Antibody variants against a Flavobacteriaceae DUF2141 protein

The antibody in this series covers a surface of strands and adjoining loops on a DUF2141 domain-containing protein from Flavobacteriaceae. Exposed hydrophobic side chains lie there among lysines and other polar groups. All structures and binding effects described here are model predictions, not experimental findings.

Target sequence: MKTRTLIFLLTVLVSFQTITAQKSKSNIAVTITNIDSADGTIKVGLYKQKENFLKQPYKALSIKAKKGKVHVVFENIQQGEYAISLYHDEDDNQKLNTIIGIPTEPYGTSNNAKGKFGPPKWEDAKFTLSDKNVEQSIQL

Starting antibody Fv: VH: EVQLVQSGAEVKKPGASVKVSCKASGYTYNFFYIHWVRQAPGQGLEWIGGIYAGDDYTIYRRKFQGRVTMTADTSTSTVYMELSSLRSEDTAVYYCARENNQTFAYWGQGTLVTVSS VL: DVQVTQSPSSLSASVGDRVTITCRSSQSLKDFFGFNQLSWYLHKPGKAPQLLIYEGSKRASGVPDRFSGSGSGTDFTLTISSLQPEDFATYYCMQHLNMKYTFGQGTKVEIK

Here is the predicted structure of the unmutated complex.
């Protein structure tokens, strides 16, 4: 009797915790500008954690390149901190090419963060997604 | 809750144009894509194109380039698709769909466009 | 241009049957980060299409668990584990690599 009562109570608590863990979701609209070639694709990564930044995105979207401007939207994203890194894969080799640690393909990051001698830093690229949608304009 | 409400059925003659509306409920500030997909009688689903409601950015399927124009009125959260130089094979049900991470998760009810002499 | 081809074009089945529909792409739909750019839709006459599966295998919100997607790259499968009367419809796969959308020709599922 006591053991079954404890199991029932734990089941109720787990169910209550799963309901209360649900967070509101928002959208991240990404405008990519200064695109000077229609060749290839724009690859856009959404990153959730500093240790994964520029390594493994949480979500990714892509779009065929067009001179001037393109748009992608990350939708229904849970609240939290994020960063965006994107590049123009002009030859469709599906990687960001570098020479001595310097990208050879056009790239951009959220907040238009730049590294002086190396890749952009998470702290400069990060932004907060709360209960409102976010717009990021990222110049290549 | 996302809802898409389309304008009513249309009957047109060959050579005319048709303009179908798609009103998205509740979002006058959100930047989003609305896509258009049609189904002709006895045929499958066919993507026509899409518009980013935040500006005039459009993506058209090559087959429709030059005959389709999509526009948006962000103040009313309404997107329009106009198809010109109509032919009998343009008879179809036209759907708008709101993109969710590049898939079509939310759909309007459809608008029947009939092109006949 | 990425083409997708469904098989079969139509089938007849009884309530409770396991139904399998395939979608084959002319090129890999796995993007740079390993995500499959393929979704499945259900469409009944007079109704709007309904998203069933996204990213090749993930069930959309509100979709019953009898629907499942599998496969990767060029070969994808939609499975209905136990066909219900409301499942008679036409099913479409759609590839969306780089926002260039292509539907398969459809698979009509008829209830015997």
């Amino acid at each position: 009797m006591k053991t079954r009562t404890l199991i029932f109570l734990l089941t109720v608590l787990v169910s209550f915790q799963t309901i209360t863990a649900q967070k509101s979701k928002s959208n991240i609209a990404v405008t990519i500008t200064n695109i000077d070639s229609a060749d290839g694709t724009i690859k856009v990564g959404l990153y959730k954690q500093k240790e994964n930044f520029l390594k493994q995105p949480y979500k990714a979207l892509s779009i065929k390149a067009k001179k001037g401007k393109v748009h992608v939207v990350f939708e229904n994203i849970q609240q939290g901190e994020y960063a965006i890194s994107l590049y123009h894969d002009e030859d469709d080799n599906q990687k960001l090419n570098t020479i001595i640690g310097i990208p050879t393909e056009p790239y951009g990051t959220s907040n238009n963060a730049k590294g002086k001698f190396g890749p952009p830093k998470w702290e400069d690229a990060k932004f907060t997604l709360s209960d409102k949608n976010v717009e990021q304009s990222i110049q290549l | 809750e996302v809802q898409l409400v389309q304008s009513g059925a249309e009957v047109k003659k060959p050579g005319a144009s048709v303009k179908v509306s798609c009103k998205a409920s509740g979002y006058t500030y959100n930047f989003f894509y609305i896509h258009w997909v049609r189904q002709a009688p006895g045929q499958g689903l066919e993507w026509i194109g899409g518009i980013y409601a935040g500006d005039d950015y459009t993506i058209y399927r090559r087959k429709f380039q030059g005959r389709v124009t999509m526009t948006a009125d962000t103040s009313t959260s309404t997107v329009y698709m106009e198809l010109s130089s109509l032919r009998s094979e343009d008879t179809a049900v036209y759907y708008c769909a709101r993109e969710n991470n590049q898939t079509f998760a939310y759909w309007g009810q459809g608008t029947l466009v009939t092109v006949s002499s | 241009d990425v083409q997708v081809t469904q098989s079969p074009s139509s089938l007849s089945a009884s309530v409770g049957d396991r139904v399998t529909i395939t979608c084959r792409s002319s090129q890999s739909l796995k993007d740079f980060f390993g995500f499959n750019q393929l979704s499945w839709y259900l469409h009944k006459p007079g109704k709007a299409p309904q998203l069933l599966i996204y990213e090749g295998s993930k069930r959309a919100s509100g979709v019953p668990d009898r629907f499942s997607g599998s496969g990767s790259g060029t070969d994808f499968t939609l499975t209905i584990s136990s066909l219900q009367p409301e499942d008679f419809a036409t099913y479409y796969c759609m590839q969306h690599l780089n926002m260039k959308y292509t539907f398969g020709q459809g698979t009509k599922v008829e209830i015997k």

Binder residues carry a VH or VL label, and numbering runs sequentially along each chain. Each variant is built on the best design so far, and its changes are carried forward only where stated.

We begin with VH F31N+Q102W. VH Phe31 in CDR-H1 grazes target Ala29 and Val73, while VH Gln102 in CDR-H3 rests on target Leu61 and hydrogen-bonds to the Ser62 backbone. For this variant, predicted affinity falls sharply relative to the start. No reliable pose emerges, so the lost ring and the bulky tryptophan are both possible causes.

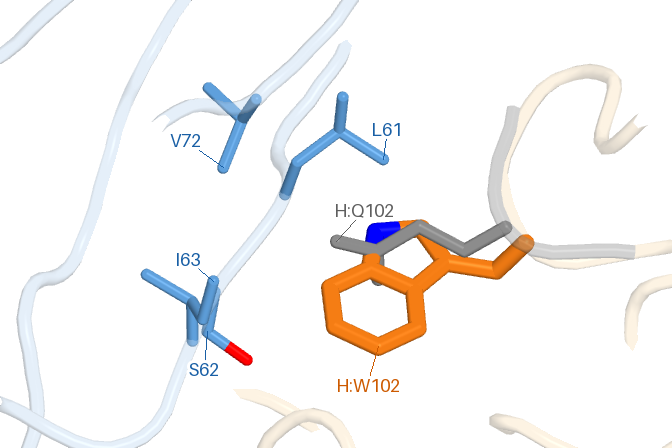
VH Q102W near target Leu61, Ser62 and Ile63, with the old side chain gray, the new one orange and target residues blue. Here and below, any dashes link polar atoms that lie close in one sampled model; the text counts only contacts that most of the models share.

VL N98Y changes a CDR-L3 asparagine that only brushes target Thr41 and Lys43. Predicted binding afterward is better than that of the start, and the change is kept. The tyrosine lies against target Thr41, Ser62 and Ile63, and its backbone hydrogen-bonds to that of Lys64. The larger side chain probably fills space that asparagine leaves open.

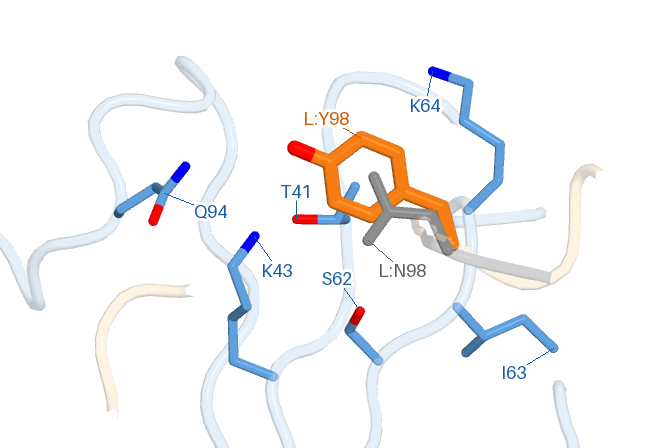
VL N98Y beside target Thr41, Ser62, Ile63 and Lys64.

VH Y52H replaces a CDR-H2 tyrosine resting on target His71 and Val73. Set against the best design so far, it is predicted to be far worse. The complex cannot be placed with confidence. With the surrounding loop unchanged, the smaller, more polar ring may fail to replace tyrosine's packing.

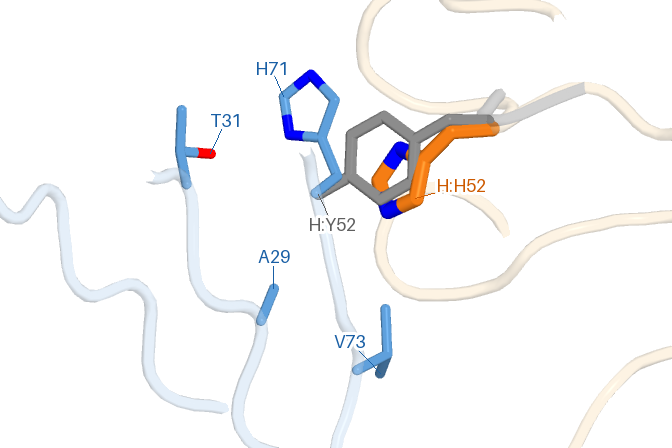
VH Y52H near target His71 and Val73.

VH Y29L+F31K alters two CDR-H1 rings: VH Tyr29 touches target Asn133, and VH Phe31 now sits against target Ala29 and Glu135. The pair is predicted to underperform the best design so far by a wide margin. There is no dependable pose to inspect, although losing both aromatic surfaces is a plausible cost.

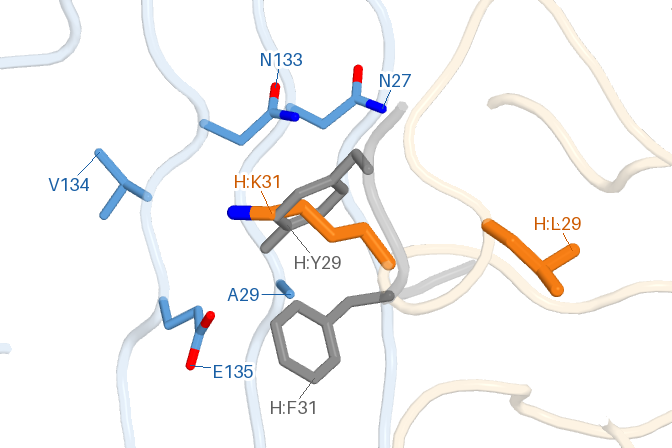
VH Y29L+F31K near target Ala29, Asn133 and Glu135.

VH G54Y adds a side chain in CDR-H2, where glycine makes no lasting target contact. Following this change, the binder is expected to bind about as strongly as before, and glycine stays. The tyrosine packs against and hydrogen-bonds to target His71, but the pose shifts. VH Tyr29 gains a hydrogen bond to target Glu135 while VH Tyr33 loses one to the target His71 backbone, so gains and losses may cancel.

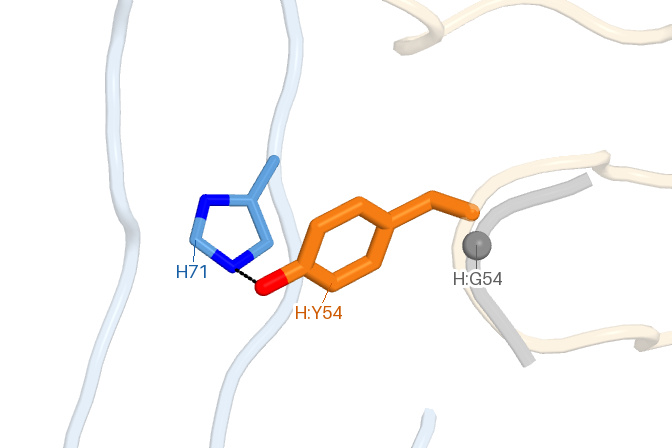
VH G54Y beside target His71.

In VH Y29F+Y33F+Y57H, three tyrosines change. VH Tyr29 touches target Asn133, VH Tyr33 rests on target His71 and bonds to its backbone, and VH Tyr57 in CDR-H2 covers target Lys66, Val70 and His71. Computed affinity drops far below that of the best design so far. Phenylalanine cannot donate tyrosine's side-chain hydrogen bond, but without a trustworthy pose the cause remains open.

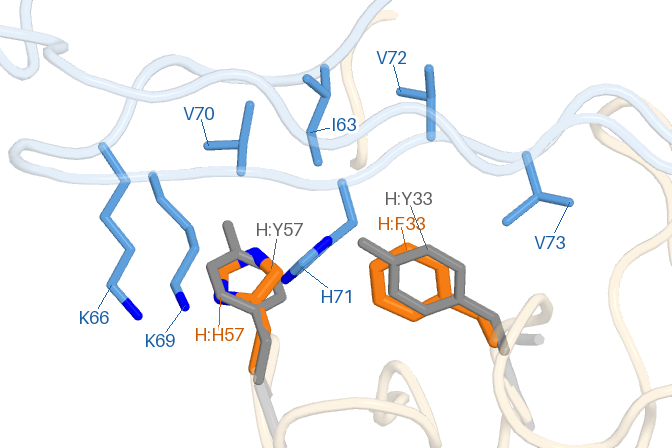
VH Y33F+Y57H near target Lys66, Val70 and His71.

VH Y52H+Y57N pairs two CDR-H2 changes. Both tyrosines touch target His71, the first also meeting Val73 and the second Lys66 and Val70. Modelled binding is better than that of the best design so far, and both changes are kept. In a shifted pose, VH His52 contacts target Ile63 and His71 and bonds to the His71 backbone, a bond VH Tyr33 gives up. VH Asn57 only skims the target, while VH Tyr29 reaches target Val73 and Glu135. Since VH Y52H alone fares so poorly, removing the nearby bulky ring probably lets the histidine settle differently.

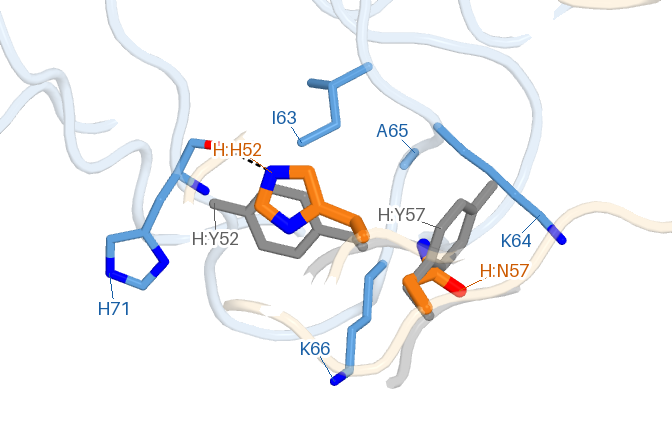
VH Y52H+Y57N with target Ile63, Lys66 and His71.

Next comes VH Y27F+N57V with VL F33R. VH Tyr27 grazes target Glu75, and VH Asn57 skims target Lys64 to Lys66. VL Phe33 in CDR-L1 nestles against target Lys43, Val44, Gly45, Pro57 and Ala60. Against the best design so far, the prediction is far worse. No clear pose results. Arginine may suit that largely nonpolar patch beside a lysine poorly, though it is not tested alone.

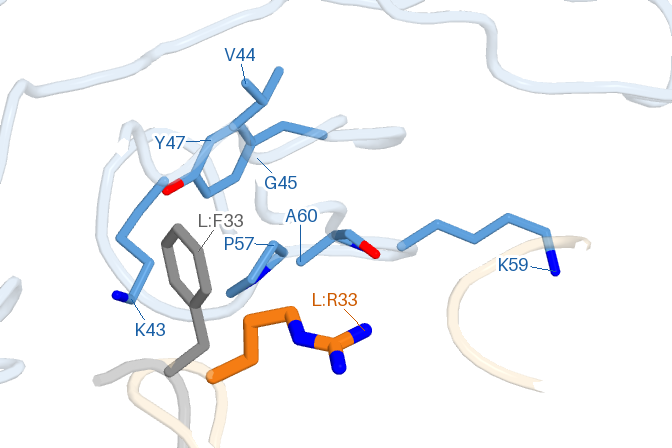
VL F33R near target Lys43, Pro57 and Ala60.

VH Y29H+I59T is combined with VL M99I. VH Tyr29 covers target Asn27, Ala29 and Val73 and bonds to Glu135, VH Ile59 touches target Lys64, and VL Met99 meets target Thr41, Ser62 and Ile63. This set underperforms the best design so far in the prediction. VH Thr59 and VL Ile99 keep similar contacts, whereas VH His29 bonds to target Glu75 and VH Phe32 loses its packing on target Val73 and Glu75. Disturbed CDR-H1 packing may explain the decline.

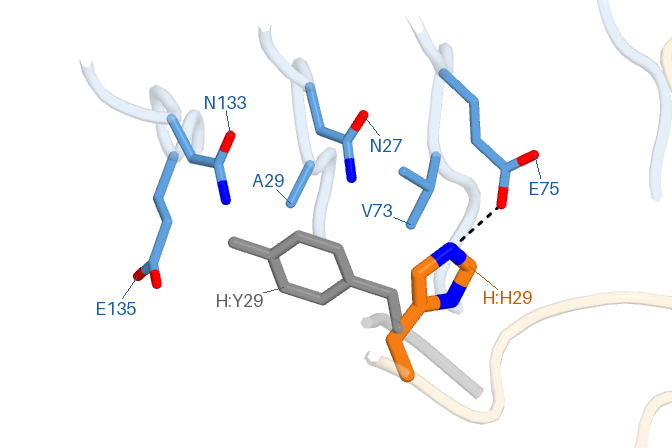
VH Y29H among target Val73, Glu75 and Glu135.

In VH F31Y+N57Q+Q102N, the original VH Phe31 lies along target His71, Val72 and Val73, while the other two residues make only glancing contact. Following these changes, the binder is predicted to bind more weakly. VH Tyr31 retains the ring's contacts and VH Gln57 reaches target Lys66, but VH Tyr29 loses target Ala29, Val73 and Glu135. Even conservative changes can apparently unseat a neighbor.

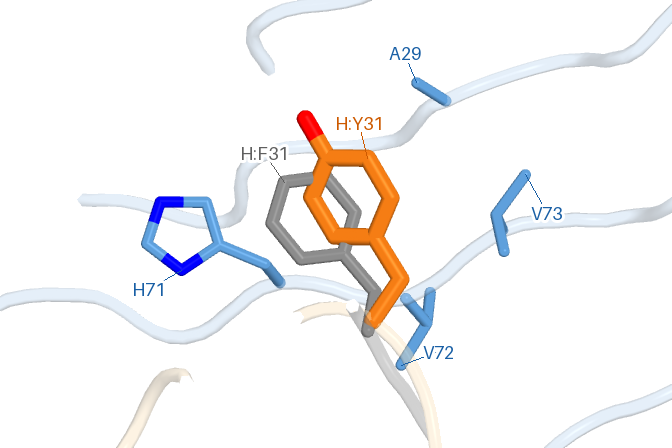
VH F31Y against target Ala29, His71, Val72 and Val73.

VH F31H with VL F32W+F33V changes three phenylalanines. VH Phe31 covers target His71 to Val73, and VL Phe33 occupies the patch around target Pro57 and Ala60. VL Phe32 touches target Tyr87 and Gln94 to Leu96, its backbone bonding to Gln94. Predicted affinity falls steeply relative to the best design so far. The pose is uncertain, so disrupted aromatic packing is only a possible reason.

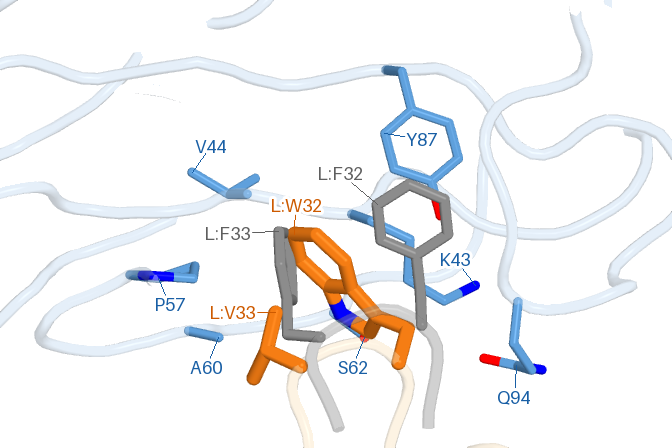
VL F32W+F33V near target Pro57, Ala60, Tyr87 and Gln94.

VH G54Y+N101F comes with VL F32E. VH Gly54 has no stable contact, VH Asn101 in CDR-H3 touches target Leu61, and VL Phe32 lies against target Tyr87 and Gln94 to Leu96. Predicted binding is better than that of the best design so far, and all three changes are kept. VH Tyr54 rests on target His71, and VH Phe101 spans target Lys59, Leu61 and Phe74. VL Glu32 forms a salt bridge with target Lys43 and a hydrogen bond to Tyr87. Hydrophobic burial and charge pairing could each help, but their shares cannot be separated.

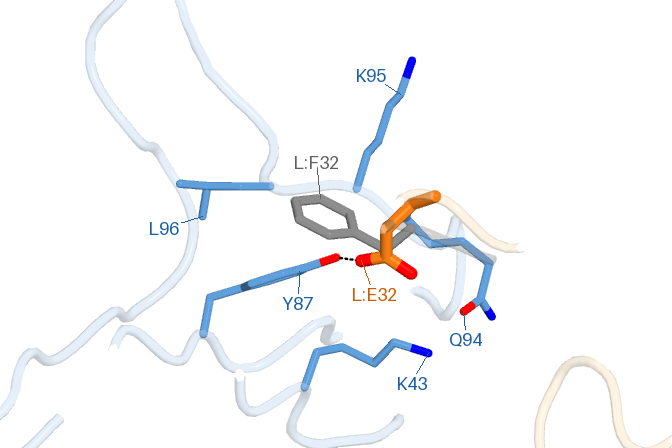
VL F32E with target Lys43, Tyr87 and Gln94.

VH Y29A+F31P+F32Y returns to CDR-H1. All three rings meet target Val73, with VH Tyr29 also bonding to target Glu135, VH Phe31 covering target Ala29, His71 and Val72, and VH Phe32 touching target Glu75. Compared with the best design so far, the computed result is worse. VH Tyr32 adds a hydrogen bond to target Glu75, but VH Ala29 holds no contact and VH Pro31 covers less. The lost packing probably outweighs the new bond.

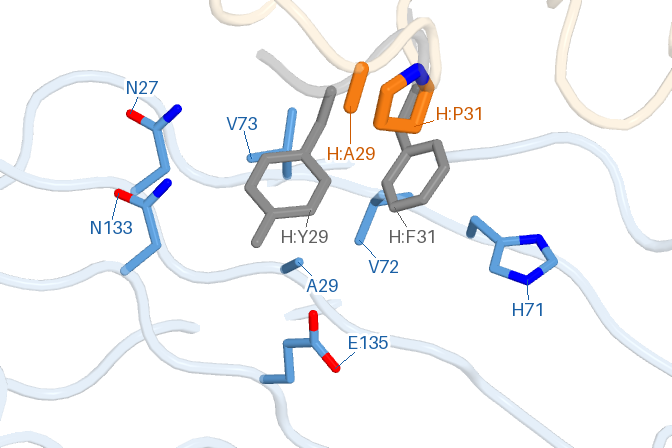
VH Y29A+F31P beside target Ala29, His71, Val73 and Glu135.

VH F31Y+F32P+F101H changes the two phenylalanines sharing target Val73 and the one spanning target Lys59, Leu61 and Phe74. The set is predicted to fall far short of the best design so far. VH Tyr31 still meets target His71 and Val73, but VH Pro32 and VH His101 scarcely reach the target, and VH Tyr29 loses packing too. Loosening two loops together may account for the size of the drop.

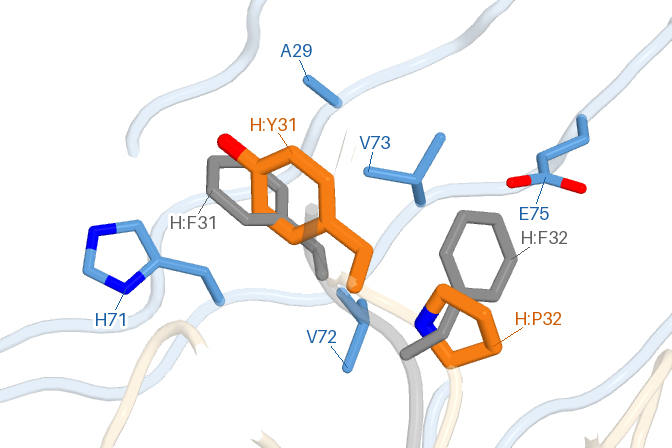
VH F31Y+F32P near target His71, Val73 and Glu75.

In VH A53Q+F101L with VL E32F, VH Ala53 has no regular target contact, VH Phe101 covers the target Leu61 patch, and VL Glu32 pairs with target Lys43. Following these changes, modelled binding is about as strong as before, and they are not kept. VH Gln53 remains unengaged, VH Leu101 touches the same residues as phenylalanine, and VL Phe32 regains its earlier packing. Leucine therefore seems adequate and the salt bridge replaceable, although opposing effects could be cancelling.

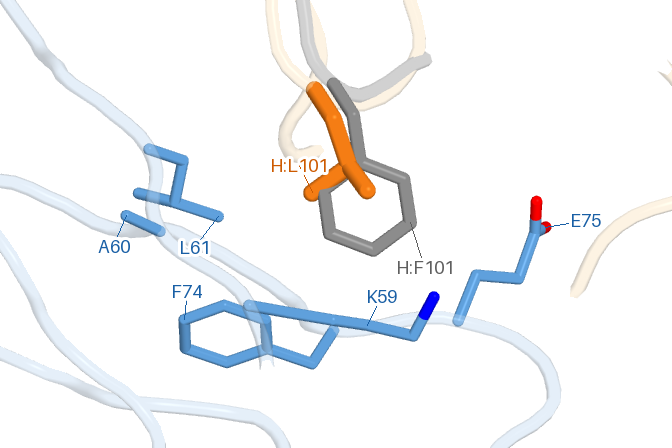
VH F101L against target Lys59, Leu61 and Phe74.

VH N57R replaces an asparagine that now hydrogen-bonds to the target Lys64 backbone. Predicted affinity stays level with the best design so far, and asparagine is retained. Arginine bonds to the backbones of target Ala38 and Ala65 and lies along Lys64 and Lys66. Ordering a long, positive side chain beside lysines may offset the added contacts.

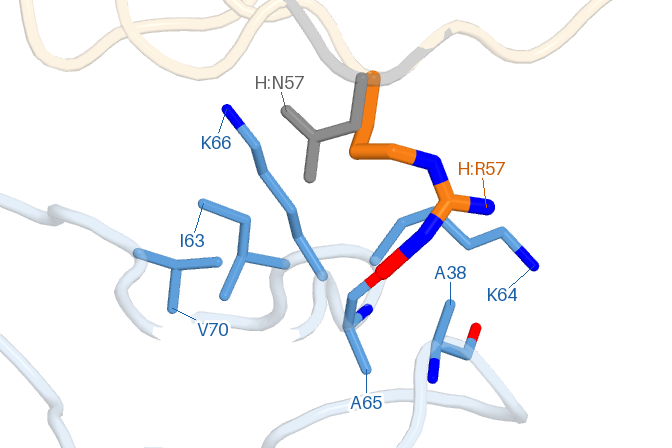
VH N57R with target Ala38, Lys64, Ala65 and Lys66.

VH Y29F+F101E is joined by VL Y98N. VH Tyr29 packs around target Val73 and bonds to Glu135, VH Phe101 covers the target Leu61 patch, and VL Tyr98 now touches target Gln94. Against the best design so far, predicted binding is far worse. VH Phe29 holds no steady contact, VH Glu101 forms a salt bridge with target Lys59 but loses Phe74, and VL Asn98 meets target Asp92. VL Glu32 also ends up near the like-charged target Asp89. The new salt bridge seems unable to repay the lost packing and possible repulsion.

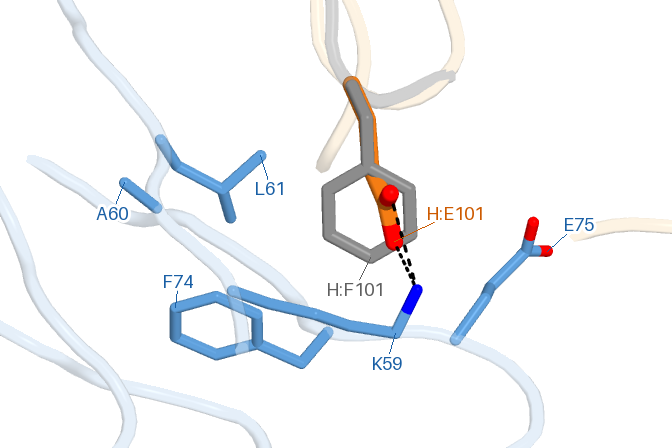
VH F101E beside target Lys59, Leu61 and Phe74.

The best design overall carries VH Y52H+G54Y+Y57N+N101F and VL F32E+N98Y. It is predicted to bind far better than the start, with a confidently modelled interface.

Final sequence: VH: EVQLVQSGAEVKKPGASVKVSCKASGYTYNFFYIHWVRQAPGQGLEWIGGIHAYDDNTIYRRKFQGRVTMTADTSTSTVYMELSSLRSEDTAVYYCARENFQTFAYWGQGTLVTVSS VL: DVQVTQSPSSLSASVGDRVTITCRSSQSLKDEFGFNQLSWYLHKPGKAPQLLIYEGSKRASGVPDRFSGSGSGTDFTLTISSLQPEDFATYYCMQHLYMKYTFGQGTKVEIK

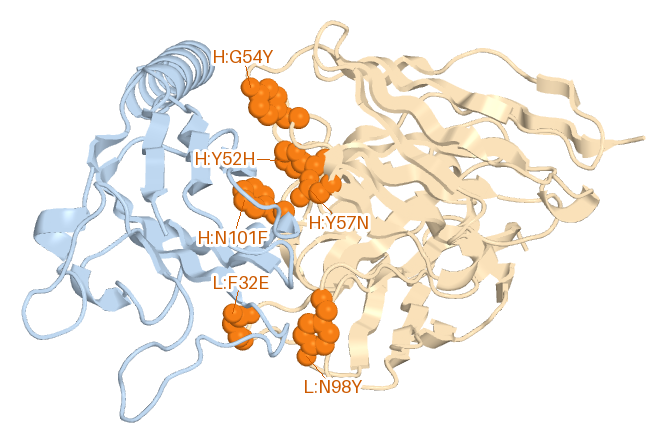
The whole final complex, with the target pale blue, the binder pale orange and side chains that differ from the start as orange spheres.

The predictions favor a binder that lays aromatic rings across this target's strands and hydrogen-bonds to exposed backbone. In CDR-H1, that means VH Tyr29, Phe31 and Phe32 around target Val73, with the tyrosine reaching target Glu135, and VH Tyr33 bonding to the target Lys64 backbone. In CDR-H2, VH His52 suits the target His71 backbone when VH position 57 holds asparagine or arginine instead of tyrosine. VH Tyr54 adds contact but shows no predicted benefit on its own.

At VH position 101, the models favor a hydrophobic side chain, phenylalanine or perhaps leucine, against target Leu61 and Phe74. On the other chain they favor VL Tyr98 over asparagine and retain VL Phe33 against target Pro57 and Ala60, while VL position 32 appears to accept glutamate or phenylalanine. They argue against stripping rings from CDR-H1, putting polar or charged residues at VH position 101, or replacing VL Phe33, though each of these cautions rests on variants with several changes.